The starting design is a 77-residue, three-helix minibinder against a repressor domain protein.

Target: MEFSKEVKTVSSFKNSDFGELKIIIIDEEPYFIGSPIASFLGYTNPRKAIRDHVDEDDRLIMKVPDTQGWNETFRPYTPNTKILIINESGLYSLIFGSKMDFAKKFKKWVTSEVLPSIRKTGSYSITPKDYPSALRALADEIDAKIEP

Starting design: SDEEIEEFKELAEKVEDERIRRRLLRLGAQVFLAPDLEPVREYIIRTLEYLVRRLKAHDPDDPAIAALEFLVAYLKQ

Binder helix 1 and the end of helix 2 gather around target Phe96, while the following loop rests on target Tyr131. Helices 2 and 3 flank the target helix carrying Leu135, Leu138 and Ile142, with salt bridges around the edges. All structures and outcomes here are computed, and none has been tested experimentally.

## Candidate 1: K9L

Binder Lys9, in helix 1, lies against target Phe96 and hydrogen-bonds to its backbone. With leucine, predicted affinity is far lower than for the starting design, and no reliable pose emerges. Leucine's side chain cannot donate that hydrogen bond, a likely cause.

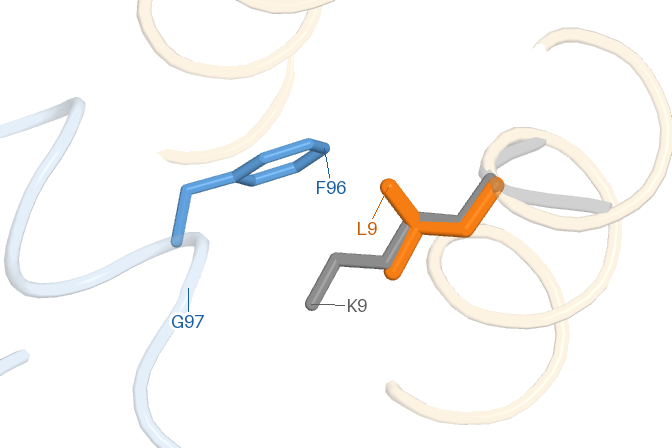
K9L overlaid on the earlier pose near target Phe96 and Gly97, with the old side chain gray, the new one orange and target residues blue. In every panel, a dashed line is a polar contact in that particular model; only those that persist from model to model count as bonds in the text.

## Candidate 2: D2Q

Asp2, in helix 1, forms salt bridges with target Lys104 and Lys107. The mutation leaves predicted binding about level, so the starting design remains the current lead. Gln2 only grazes Lys104, suggesting that these bridges contribute little.

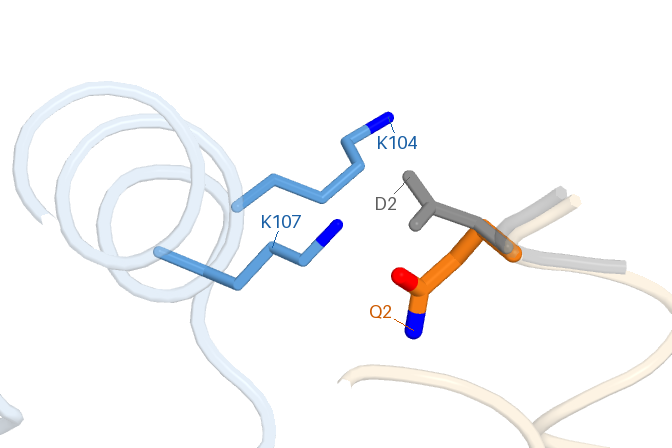
D2Q beside target Lys104 and Lys107.

## Candidate 3: I5R

Ile5, also in helix 1, rests on target Phe96. Arginine is expected to hurt badly, and the complex cannot be modelled with confidence. A long, charged side chain probably fits poorly into this hydrophobic cluster.

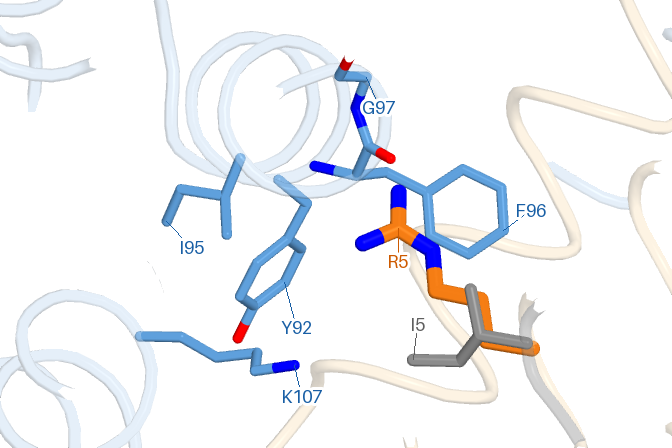
I5R overlaid on the earlier pose near target Ile95, Phe96 and Lys107.

## Candidate 4: V40I

Val40, in the loop before helix 3, contacts target Pro128 and Tyr131. The variant is a much poorer predicted binder, without a dependable pose. Isoleucine adds only one carbon, so the fit here may be tight.

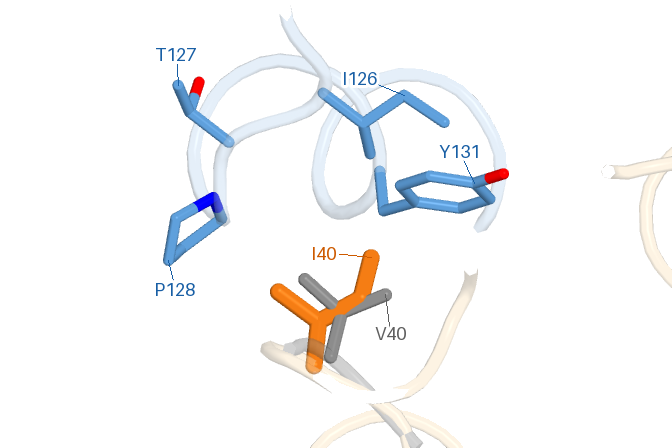
V40I overlaid on the earlier pose near target Pro128 and Tyr131.

## Candidate 5: D36E

Loop residue Asp36 just brushes target Ile126. Predicted affinity is higher with glutamate, and this candidate becomes the current lead. Glu36 lightly touches target Arg119; binder Arg54 gains target Ile146, while binder Tyr43 leaves target Pro132. The longer acid may reach closer to the positive charge, but the contacts offer no firm explanation.

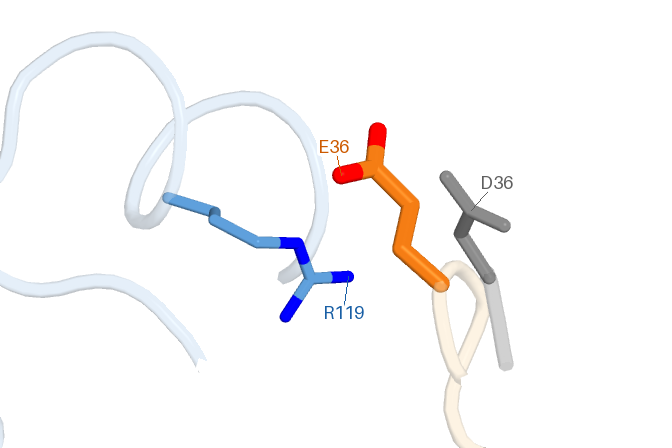
D36E beside target Arg119.

## Candidate 6: L24F

Leu24, in helix 2, sits against target Leu138. Phenylalanine is predicted to diminish binding sharply, and the pose becomes uncertain. The rigid ring may be too bulky for this spot.

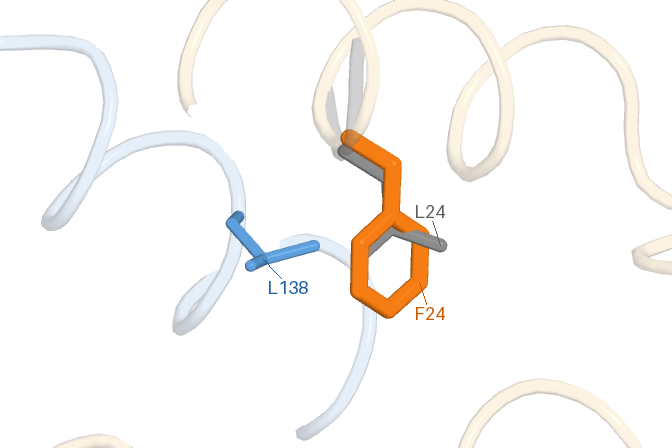
L24F overlaid on the earlier pose near target Leu138.

## Candidate 7: R26E/L33F/R54F

In helix 2, Arg26 pairs with target Asp58 and touches Ala134, while Leu33 nestles among target Tyr92, Ile95 and Phe96. Arg54, in helix 3, bridges to target Asp143 and Glu147. The combination is far inferior by the score and yields no trustworthy pose. Charge repulsion at 26, crowding at 33 and lost salt bridges at 54 could each contribute.

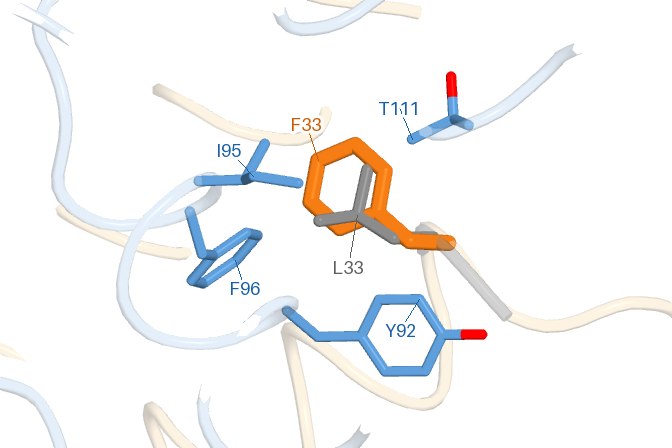
L33F overlaid on the earlier pose near target Tyr92, Ile95 and Phe96.

## Candidate 8: I20Q/Y43N/D62S

Ile20, in helix 2, contacts target Glu141, Ile142 and Lys145. Tyr43, in helix 3, covers target Leu135, and loop residue Asp62 pairs with target Lys145. Predicted affinity is lower than the current lead's. Gln20 makes only glancing contacts, Asn43 and Ser62 make no lasting ones, and binder Asp17 approaches target Lys145 and the like-charged Glu141. Reduced packing and the missing bridge plausibly share the blame.

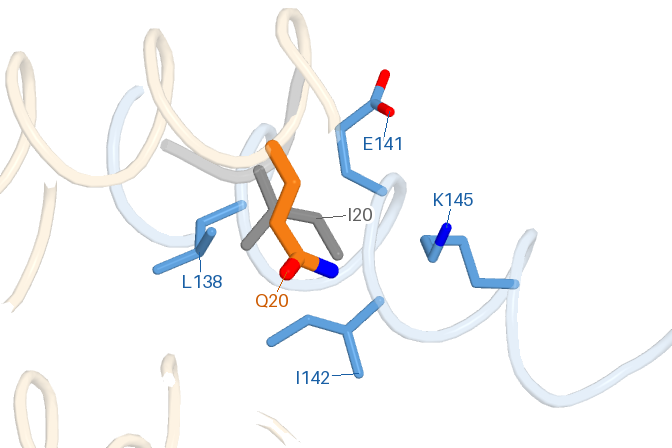
I20Q among target Leu138, Glu141, Ile142 and Lys145.

## Candidate 9: F8L/R23A/L55I

Phe8, in helix 1, meets target Phe96. Arg23, in helix 2, bridges to target Asp55 and lies across Ala137 and Leu138, while Leu55, in helix 3, touches target Ile142. Together the mutations are expected to hurt severely, and no convincing pose is found. Alanine cannot keep the salt bridge, but the reshaped hydrophobic contacts may matter as much.

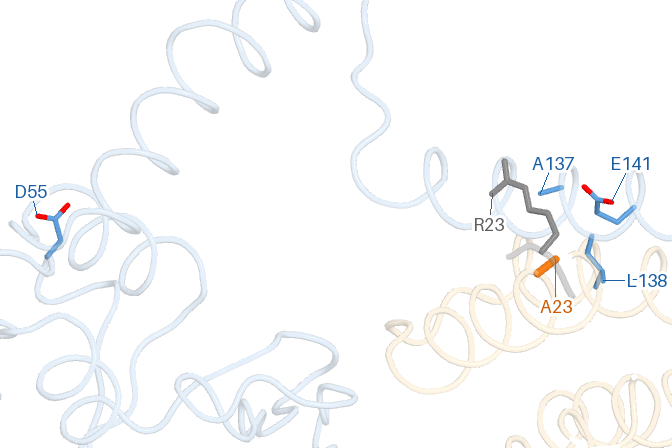
R23A near target Asp55, Ala137, Leu138 and Glu141.

## Candidate 10: E6L/R26L/R54I

Glu6, in helix 1, has no regular target contact, whereas Arg26 and Arg54 pair with the target's acidic side chains. The result is a far poorer predicted binder. Leu6 stays off the target, Leu26 rests on target Asp55 and Ile54 keeps target Ile146, but the salt bridges are gone. Hydrophobic groups are probably weak substitutes beside these acids, though no mutation is tested alone.

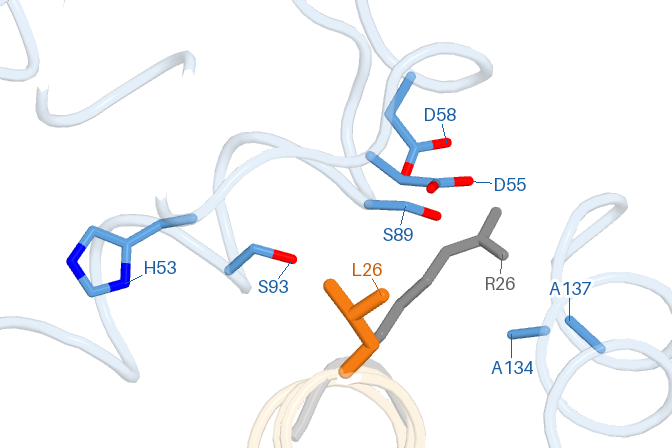
R26L near target Asp55, Asp58 and Ala134.

## Candidate 11: P35A

Pro35, in the loop after helix 2, leans on target Arg119. Predicted affinity is much lower with alanine, and the binder's placement is unreliable. Proline's ring may both supply the contact and hold the loop in shape.

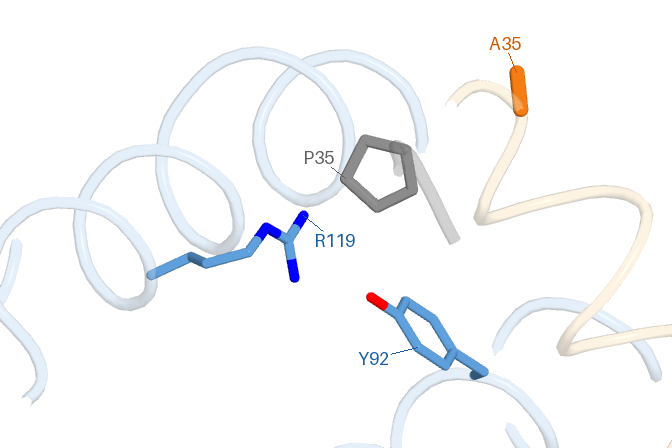
P35A overlaid on the earlier pose near target Tyr92 and Arg119.

## Candidate 12: A34D

Ala34, in the same loop, tucks against target Tyr92. Aspartate is predicted to diminish binding greatly. It hydrogen-bonds to target Tyr131, but its Tyr92 contact disappears, as does the hydrogen bond from binder Gln30 to target Ser89. Placing a charge between aromatic rings likely costs more than the new bond returns.

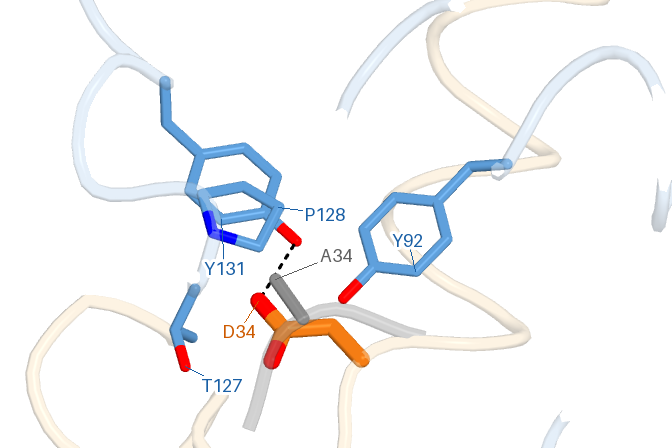
A34D near target Tyr92, Pro128 and Tyr131.

## Candidate 13: E6L/L33A/L37A

Glu6 lies off the interface, Leu33 contacts target Tyr92, Ile95 and Phe96, and loop residue Leu37 covers target Tyr131. This candidate is far inferior by the score, with no well-defined pose. Shortening both leucines probably removes important packing, although an effect of E6L cannot be excluded.

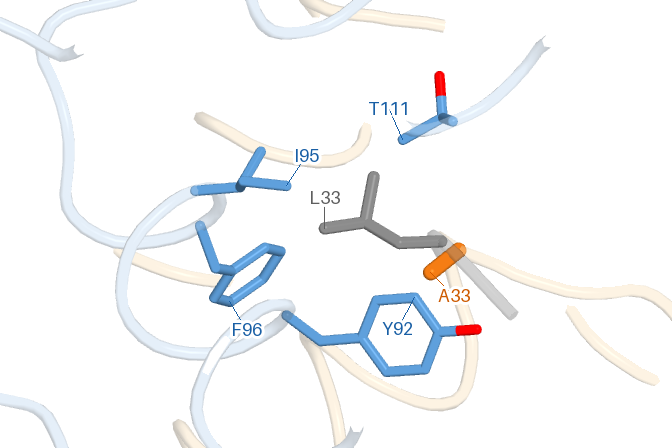
L33A overlaid on the earlier pose near target Tyr92, Ile95 and Phe96.

## Candidate 14: L51H

Leu51, in helix 3, fits against target Ala139 and Ile142. Histidine is expected to hurt heavily, leaving the pose in doubt. Its polar ring seems ill suited to this aliphatic surface.

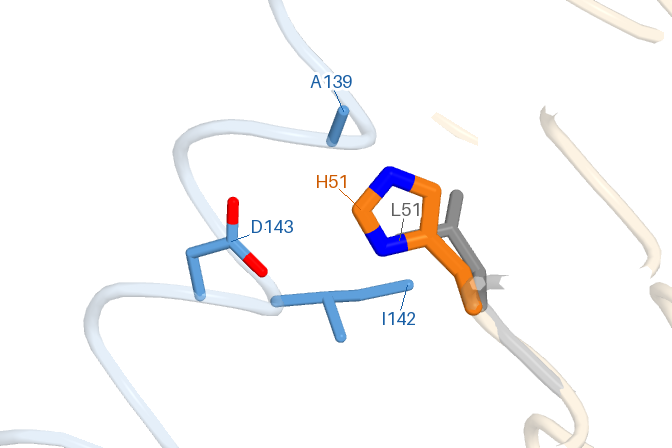
L51H overlaid on the earlier pose near target Ala139, Ile142 and Asp143.

## Candidate 15: R23K/E36N/I44H

Arg23 pairs with target Asp55, Glu36 skims target Arg119, and Ile44, in helix 3, contacts target Tyr131 and Leu135. The set is predicted to boost binding and becomes the current lead. Lys23 keeps the bridge and adds target Glu141, Asn36 grazes target Arg119, Ile126 and Tyr131, and His44 retains isoleucine's partners. Binder Pro39 now reaches target Pro128, and binder Val40 and Tyr43 reach target Pro132. A closer-seated loop may explain the gain, but no single mutation can be credited.

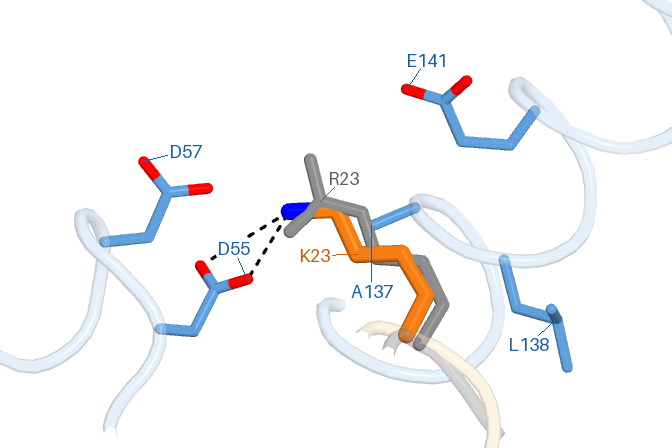
R23K near target Asp55, Ala137, Leu138 and Glu141.

## Candidate 16: K9M/F32W/V40A

Lys9 hydrogen-bonds to the backbone of target Phe96, Phe32 in helix 2 meets that residue's ring, and Val40 contacts target Pro128, Tyr131 and Pro132. Predicted affinity is far lower than the current lead's. Met9 and Trp32 still touch Phe96, but the hydrogen bond is lost and Ala40 no longer holds the target. Alongside K9L and V40I, this suggests that position 9 needs a donor and position 40 a precise size, though F32W may also contribute.

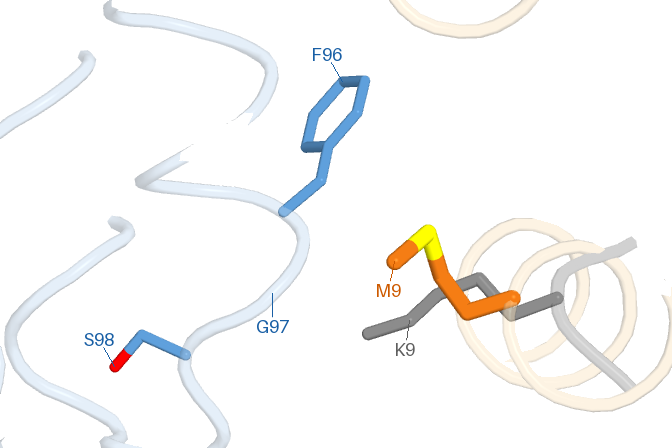
K9M near target Phe96, Gly97 and Ser98.

## What the target wants

The best design is candidate 15, a far better predicted binder than the start. It carries R23K/D36N/I44H, with position 36 reached by way of glutamate.

Final design: SDEEIEEFKELAEKVEDERIRRKLLRLGAQVFLAPNLEPVREYHIRTLEYLVRRLKAHDPDDPAIAALEFLVAYLKQ

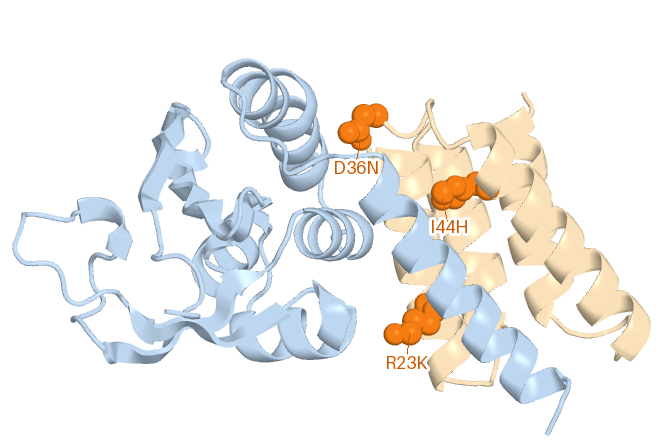
The final complex, with the target pale blue, the binder pale orange and side chains that differ from the start as orange spheres.

The predictions favor closely fitted hydrophobic side chains on two target patches. Around target Phe96 and Tyr92, these are binder Ile5, Phe8, Phe32, Leu33 and Ala34, with Lys9 bonding to the backbone. From target Pro128 to Ile142, they are binder Ile20, Leu24, Leu37, Val40, Tyr43 and Leu51, with Pro35 in the connecting loop. The evidence is firmest where a position was mutated alone.

Positive charges at binder positions 23, 26 and 54 appear to suit target Asp55, Asp58 and Asp143. Positions 2 and 36 accept other polar residues, and 44 accommodates histidine in the final combination. The predictions argue against charge at 5 or 34, a polar ring at 51, extra bulk at 24 or 40, and hydrophobic replacements for Lys9.